# Fitting a nanobody to a Mycolicibacterium DUF4440 protein

How does a binder cover a greasy surface without stranding the polar groups scattered through it? This site on the DUF4440 domain-containing protein from Mycolicibacterium mixes aromatic and aliphatic side chains with charged ones, which give up their water at a cost. All structures and outcomes here are computed estimates, and only experiment could confirm them.

Target sequence: MADELFDVLIALEHRGWQSLCDGTGGDFCRDVLAEDVLLELGDGVIMDRVALTQTLGATQARMPPWTGYQIAGAHLLSVGAKAAAVEYIGTGYPGGGDPAFVATVCSVYRRTGRDWKLVLCRHTG

Starting nanobody: QVQLQESGGGLVQAGGSLRLSCAASGSVSNIYEMGWYRQAPGKQRELVAHSTIGGSTNYADSVKGRFTISRDNAKNTVYLQMNSLKPEDTAVYYCNALKGVSMFGPIDYWGQGTQVTVSS

Predicted complex (target, then binder):
Amino acid sequence: MADELFDVLIALEHRGWQSLCDGTGGDFCRDVLAEDVLLELGDGVIMDRVALTQTLGATQARMPPWTGYQIAGAHLLSVGAKAAAVEYIGTGYPGGGDPAFVATVCSVYRRTGRDWKLVLCRHTG
Amino acid sequence: QVQLQESGGGLVQAGGSLRLSCAASGSVSNIYEMGWYRQAPGKQRELVAHSTIGGSTNYADSVKGRFTISRDNAKNTVYLQMNSLKPEDTAVYYCNALKGVSMFGPIDYWGQGTQVTVSS
Repeated sequence: MADELFDVLIALEHRGWQSLCDGTGGDFCRDVLAEDVLLELGDGVIMDRVALTQTLGATQARMPPWTGYQIAGAHLLSVGAKAAAVEYIGTGYPGGGDPAFVATVCSVYRRTGRDWKLVLCRHTG
Repeated sequence: QVQLQESGGGLVQAGGSLRLSCAASGSVSNIYEMGWYRQAPGKQRELVAHSTIGGSTNYADSVKGRFTISRDNAKNTVYLQMNSLKPEDTAVYYCNALKGVSMFGPIDYWGQGTQVTVSS
């Protein structure tokens, strides 16, 4: 049960990071973000789904696809019967000699029916 | 939040020069790219030049050889040296900073703009 849940949630996190490498960020956001998601991405500003979608529409083509990423030290945090979190250290590799992006990530998911949706994500550096 | 403050705009005769500056403050870690866009009345905003933290630069064709972008990473400041100015360079010039984020892609921030007017 817990191992299966961990595998499901970490696979969603991998899908998110991979989307920066292959340009599928729109699909990831459409499929995985809850309608009421809140995102705090390391600058003290909280974004909702609308703000994120508008921002990504404007910025996605301005960076080349990342060359890779890493997820390290991931573990599951139980929140409730239909809610769980994963916490890990994420590293993104932009390539071209540019510095890697590194953040501690906490992602909270809520189950609705058969699906797990991201409801809260916070990055700390 | 990142705040961007432009300076250096103004009125100049064709053939003249101006130097724009843009200083970033606030949450300035992980700023991947800083640069300049411009918007003339009735036109869409267009890229002028940008510089990445690693030193890569890109210029619009219309400004190559006349404009030079430079960046001071320690001060989180970007500069645009504009030489051989033409009336068609007249626009509001906006500073932009692109901040790298994790699995959700990059997020950018805009300055309030500075007017550049080139008289013939």

Numbering is sequential along each chain, with no antibody scheme. Each trial edits the working design, meaning the best so far, and is compared with it.

## CDR3 and the hydrophobic surface

Trial 1 puts phenylalanine in place of binder Leu98 and valine in place of Ile107, and the variant is predicted to bind far more weakly than the start. Leu98 rests against target Thr59 and Arg62, and Ile107 against target Met47 and Thr55. The variant cannot be placed reliably, so contacts offer no explanation. The starting design stays.

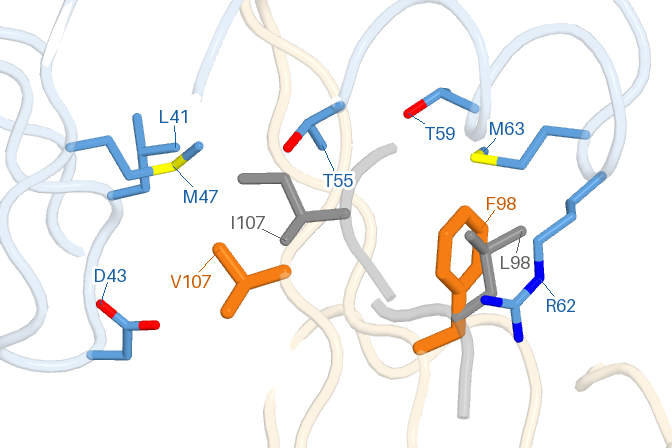
Phenylalanine in place of Leu98 and valine in place of Ile107, with old side chains gray, new ones orange, and target residues including Met47, Thr55 and Arg62 blue. Throughout, dashed lines are the polar contacts of just the one model drawn; the discussion ignores those that don't recur across predictions.

In trial 2, isoleucine in place of Gly100, arginine in place of Met103 and leucine in place of Ile107 greatly help predicted binding. Ile100 reaches target Met63, Trp66 and Phe101, where glycine offers almost nothing. Met103 merely lies against target Glu13, whereas Arg103 forms a salt bridge with it and hydrogen-bonds to target Ser107 and, through its backbone, His123. Leu107 shifts to target Leu41, Val45 and Leu56. Added burial and polar pairing may both contribute. All three edits are carried forward.

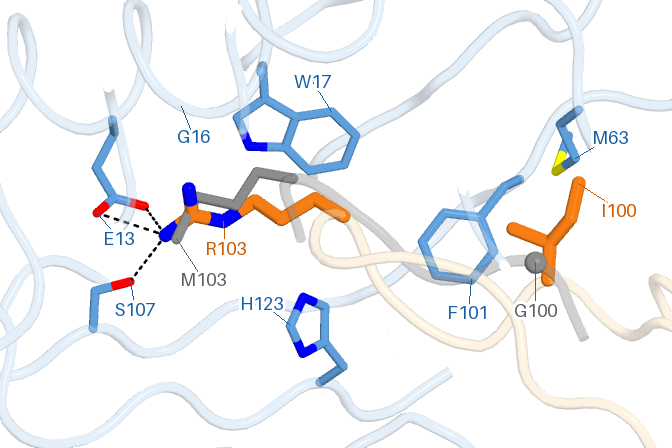
Arginine in place of Met103 and isoleucine in place of Gly100, with target Glu13, Met63, Phe101 and Ser107.

Trial 3 brings tyrosine in place of Ile100 and threonine in place of Phe104, and the computed outcome is a steep decline. Phe104 sits among target Leu39, Leu52, Cys121 and His123, a space threonine would probably underfill. With no trustworthy pose, that remains a guess, and neither edit is kept.

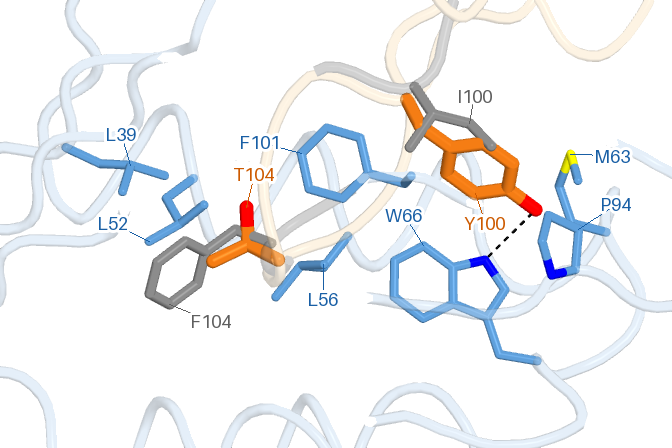
Threonine in place of Phe104 and tyrosine in place of Ile100, with target Leu39, Leu52 and Trp66.

With leucine in place of Ser102 and phenylalanine in place of Tyr109, the binder's hold in trial 4 is expected to loosen. Position 102 trades target Leu41 and His123 for Trp17, Trp66 and Phe101, while Phe109 lacks the hydroxyl that can bond to target Asp43. Binder Asn30 also loses a hydrogen bond. The new greasy contacts apparently fail to repay the rearrangement, and both edits are dropped.

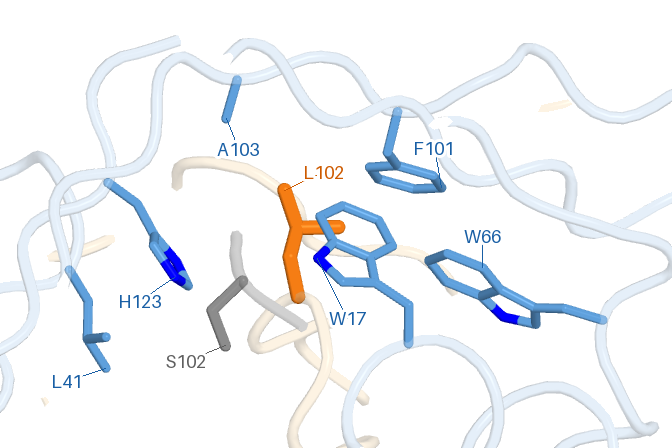
Leucine in place of Ser102, with target Trp17, Trp66, Phe101 and His123.

## Around the target's charges

In trial 5, aspartate in place of both Ser27 and Gly54 should leave modelled affinity about the same. Ser27 only grazes target Asp43, and Asp27 finds no lasting partner. Position 54 gives up a backbone hydrogen bond to target Asp98 and just brushes Gly96. Both positions seem peripheral, and the working design stands.

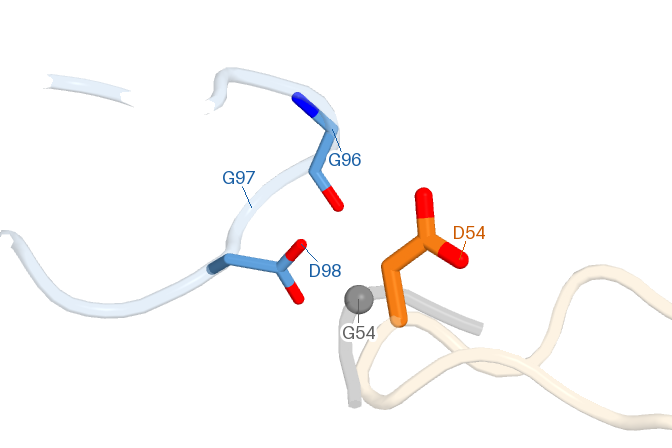
Aspartate in place of Gly54, with target Gly96, Gly97 and Asp98.

The variant in trial 6, with tyrosine in place of Arg103 and arginine in place of Asp108, is predicted to perform far worse than the working design. Tyr103 meets target Trp17 and Phe28 but forfeits the salt bridge to target Glu13. Arg108 sets a positive charge beside target Arg62, where aspartate makes a salt bridge. Either loss could be costly, and neither edit stays.

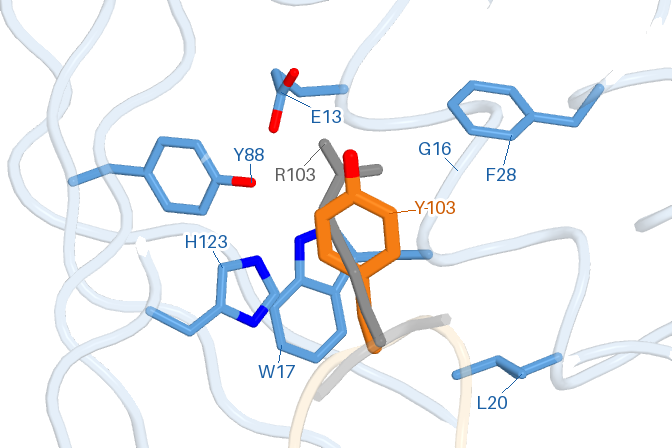
Tyrosine in place of Arg103, with target Glu13, Trp17 and Phe28.

## The target loops around Met63 and Asp98

Trial 7 puts valine in place of Ile100 and asparagine in place of Tyr109, and the variant is predicted to bind more tightly. Val100 keeps target Met63, Trp66 and Phe101 and adds Pro94, while Asn109 lets go of target Asp43. Binder Asn30 gains a hydrogen bond to the backbone of target Pro99. Perhaps the smaller valine lets CDR1 settle closer, though the edits cannot be separated. Both join the working design.

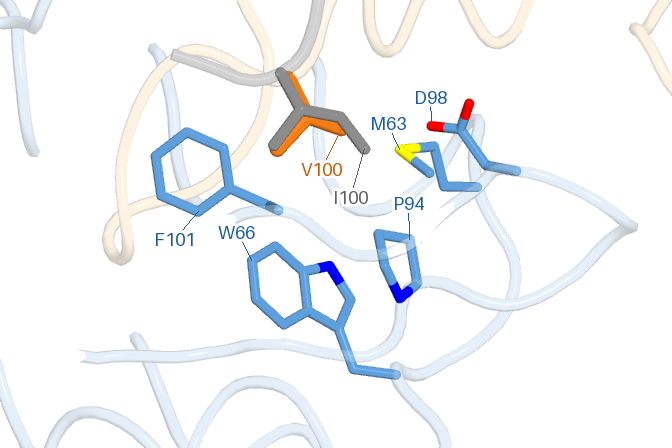
Valine in place of Ile100, with target Met63, Trp66, Pro94 and Phe101.

In trial 8, histidine in place of Tyr32 and tyrosine in place of Ile53 help computed binding. His32 gives up target Pro64 and Gly96 but stays against Met63 and Asp98, now hydrogen-bonding to the latter. Position 53 moves from target Gly97 and Asp98 to Asp98 and Pro99. A donor beside a carboxylate and a ring against proline are both plausible gains, and the pair is carried forward.

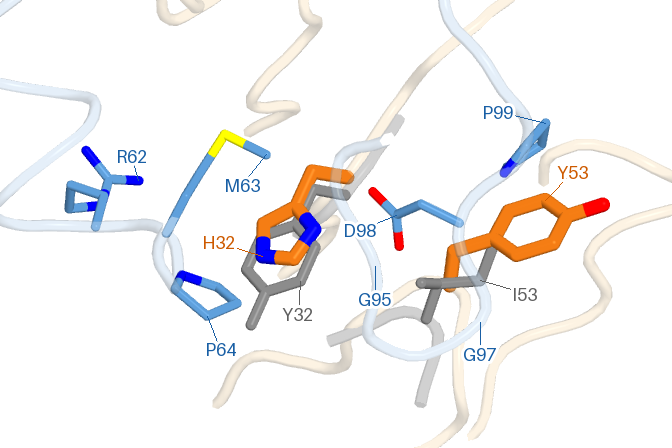
Histidine in place of Tyr32 and tyrosine in place of Ile53, with target Met63, Asp98 and Pro99.

## Target Arg62 and the strand surface

Trial 9 introduces arginine in place of Glu33, isoleucine in place of Val100 and glutamine in place of Phe104, and predicted binding declines sharply. No dependable pose emerges. Plausible causes are the reversal of a charge paired with target Arg62 and the loss of a ring seated among target Phe28, Leu39, Leu52, Leu56 and Cys121. All three edits are discarded.

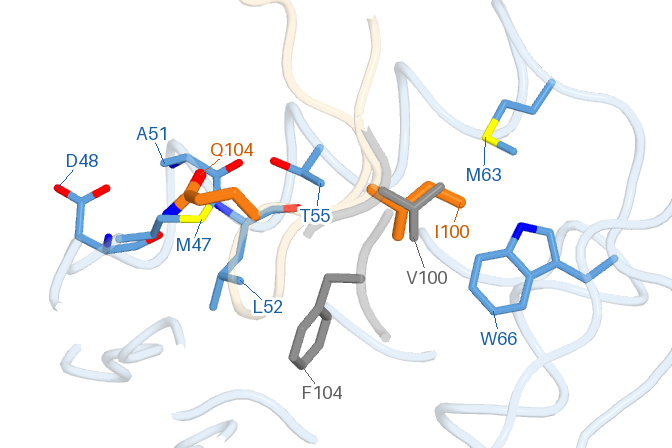
Glutamine in place of Phe104 and isoleucine in place of Val100, laid onto the earlier design's pose, with target Leu52, Met63 and Trp66.

Given valine in place of Tyr53 and leucine in place of Val101, the hold in trial 10 is expected to loosen greatly. Val53 loses target Pro99 and scarcely reaches Asp98, while Leu101 meets target Leu41 just as valine does. Binder Asn30 loses its hydrogen bonds to the target backbone, suggesting a weakened grip on that loop. The working design is unchanged.

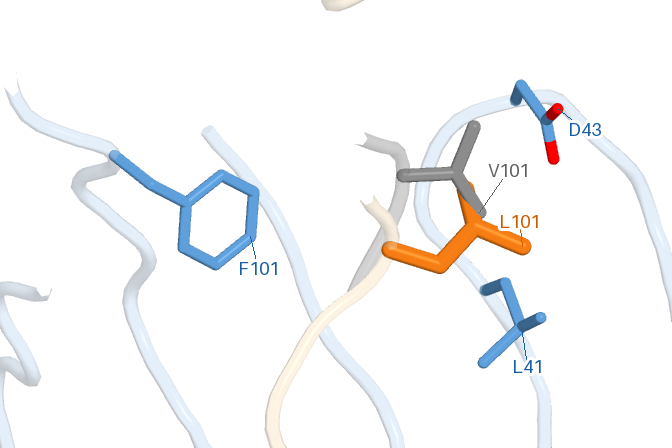
Leucine in place of Val101, with target Leu41, Asp43 and Phe101.

In trial 11, leucine in place of Glu33 and phenylalanine in place of Leu98 should hardly alter computed affinity. Leu33 abandons the salt bridge to target Arg62, while Phe98 keeps leucine's contact with that arginine and adds target Ala58. Either the extra surface compensates or that bridge matters little. The edits are not adopted.

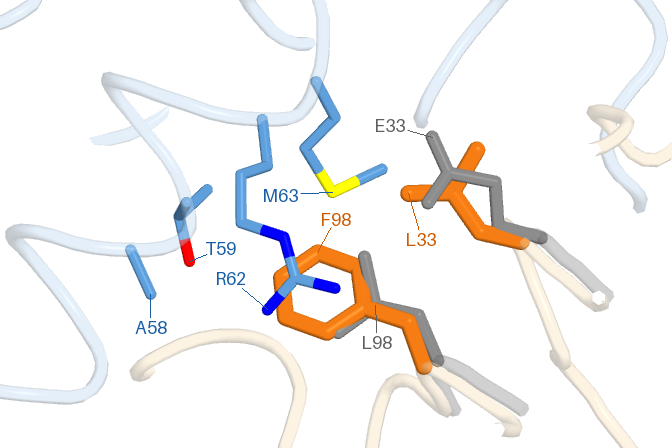
Phenylalanine in place of Leu98 and leucine in place of Glu33, with target Ala58 and Arg62.

## The CDR3 tip and CDR1

With phenylalanine in place of both Ser102 and Arg103, and threonine in place of Phe104, the variant in trial 12 is predicted to perform far worse. The pose shifts. Phe102 adds target Trp17 and Leu20, but Phe103 makes none of arginine's polar bonds, and Thr104 leaves the hydrophobic cluster for target Met47. Rings added nearby apparently cannot make up these losses, and nothing is kept.

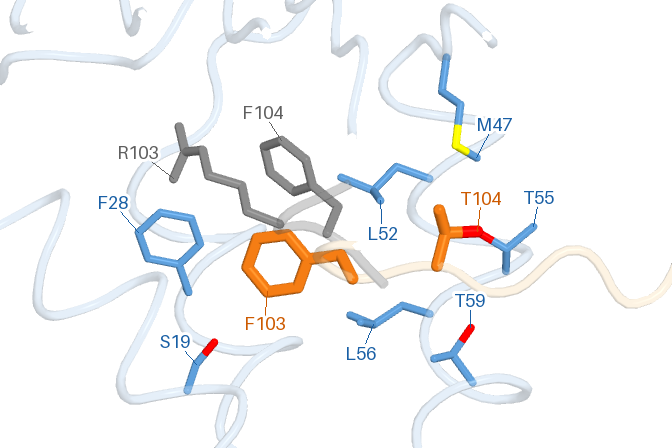
Phenylalanine in place of Arg103 and threonine in place of Phe104, with the old binder laid onto the new pose beside target Phe28, Met47 and Leu52.

Trial 13 puts methionine in place of His32 and asparagine in place of Gly105, and modelled binding is much weaker. Met32 retains target Met63 but loses Asp98, hydrogen bond included. Asn105 touches target Leu52, where glycine has no steady partner, and binder Phe104 slips off target Phe28. The missing bond or a crowded tip could be responsible. Both edits are dropped.

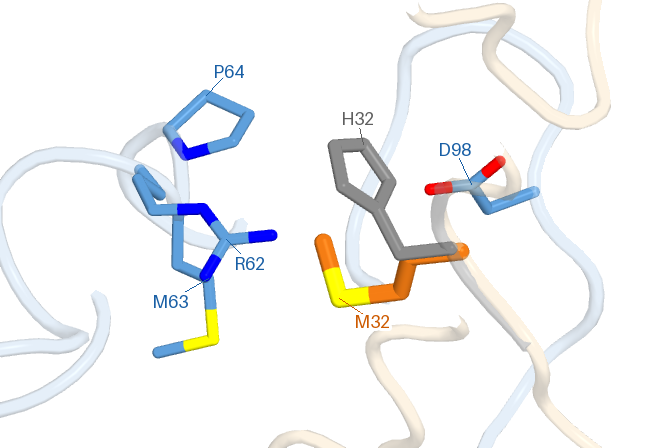
Methionine in place of His32, with target Met63 and Asp98.

In trial 14, phenylalanine in place of Ser102 and tyrosine in place of Phe104 badly hurt predicted binding. Phe102 extends beyond serine's contact with target His123 to Leu41, Met47 and Leu52, while Tyr104 loses target Leu52, Leu56 and Cys121. The rings may compete for room, or the hydroxyl may resist burial. Neither edit stays.

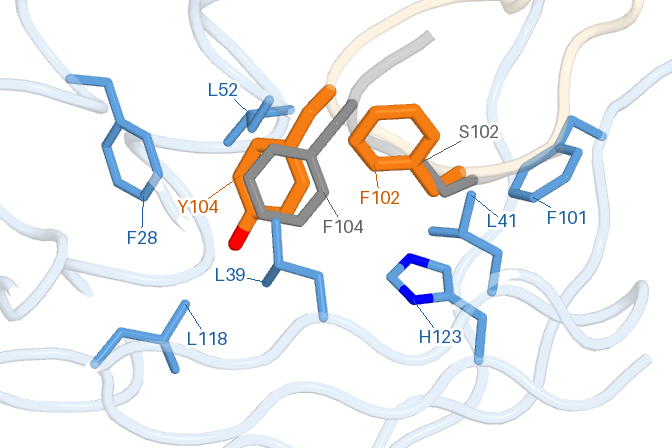
Tyrosine in place of Phe104 and phenylalanine in place of Ser102, with target Phe28, Leu39, Leu52 and His123.

Trial 15 brings phenylalanine in place of Asn30 and histidine in place of Arg103, and the computed outcome is a large decline. Phe30 still touches target Phe101 but loses asparagine's hydrogen bonds to the target backbone. His103 bonds to target His123 yet no longer engages Glu13 or Ser107. Lost polar pairing is the likely cost, and both edits are set aside.

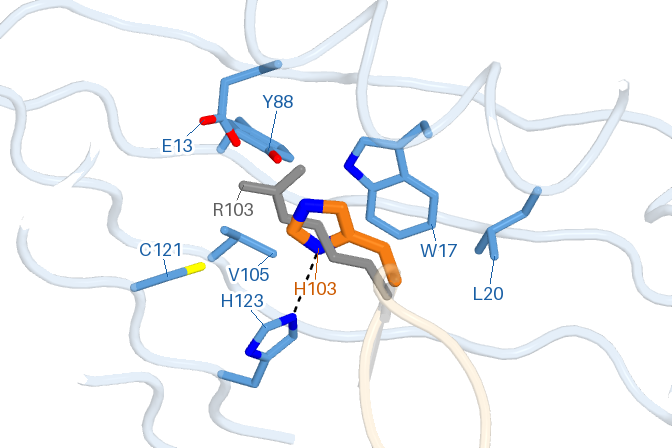
Histidine in place of Arg103, with target Glu13, Trp17 and His123.

## The whole interface

The best design comes from trial 8 and is predicted to bind far better than the start. It carries His32, Tyr53, Val100, Arg103, Leu107 and Asn109.

Final sequence: QVQLQESGGGLVQAGGSLRLSCAASGSVSNIHEMGWYRQAPGKQRELVAHSTYGGSTNYADSVKGRFTISRDNAKNTVYLQMNSLKPEDTAVYYCNALKVVSRFGPLDNWGQGTQVTVSS

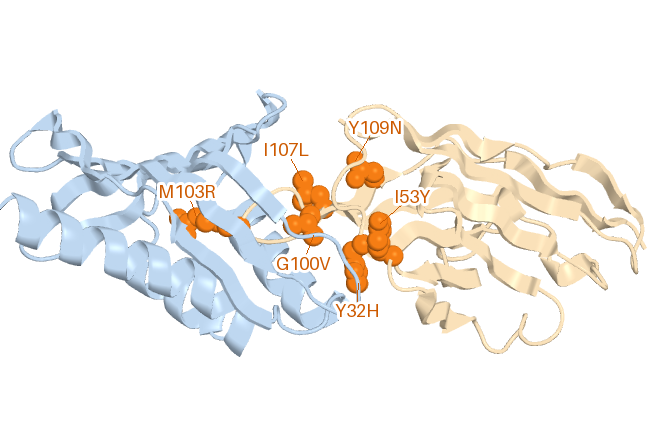
The final complex, with the target pale blue, the binder pale orange and side chains that differ from the start as orange spheres.

The predictions favor a CDR3 tip that answers both of the site's chemistries: arginine at 103 for target Glu13 and Ser107, and phenylalanine at 104 for the cluster around target Leu39 and Leu52. Beside these, they favor compact hydrophobic side chains at binder positions 100 and 101, and small residues at 102 and 105. Along the target's Asp98 loop, they favor hydrogen-bonding side chains at binder positions 30 and 32 and a ring at 53. Binder Asp108 complements target Arg62, while binder positions 27, 54 and 109 look more forgiving.

Because edits always come in groups, these assignments are inferences. On that footing, the predictions argue against a polar residue at 104, bulk at 102, losing the long cation at 103, or a positive charge facing target Arg62.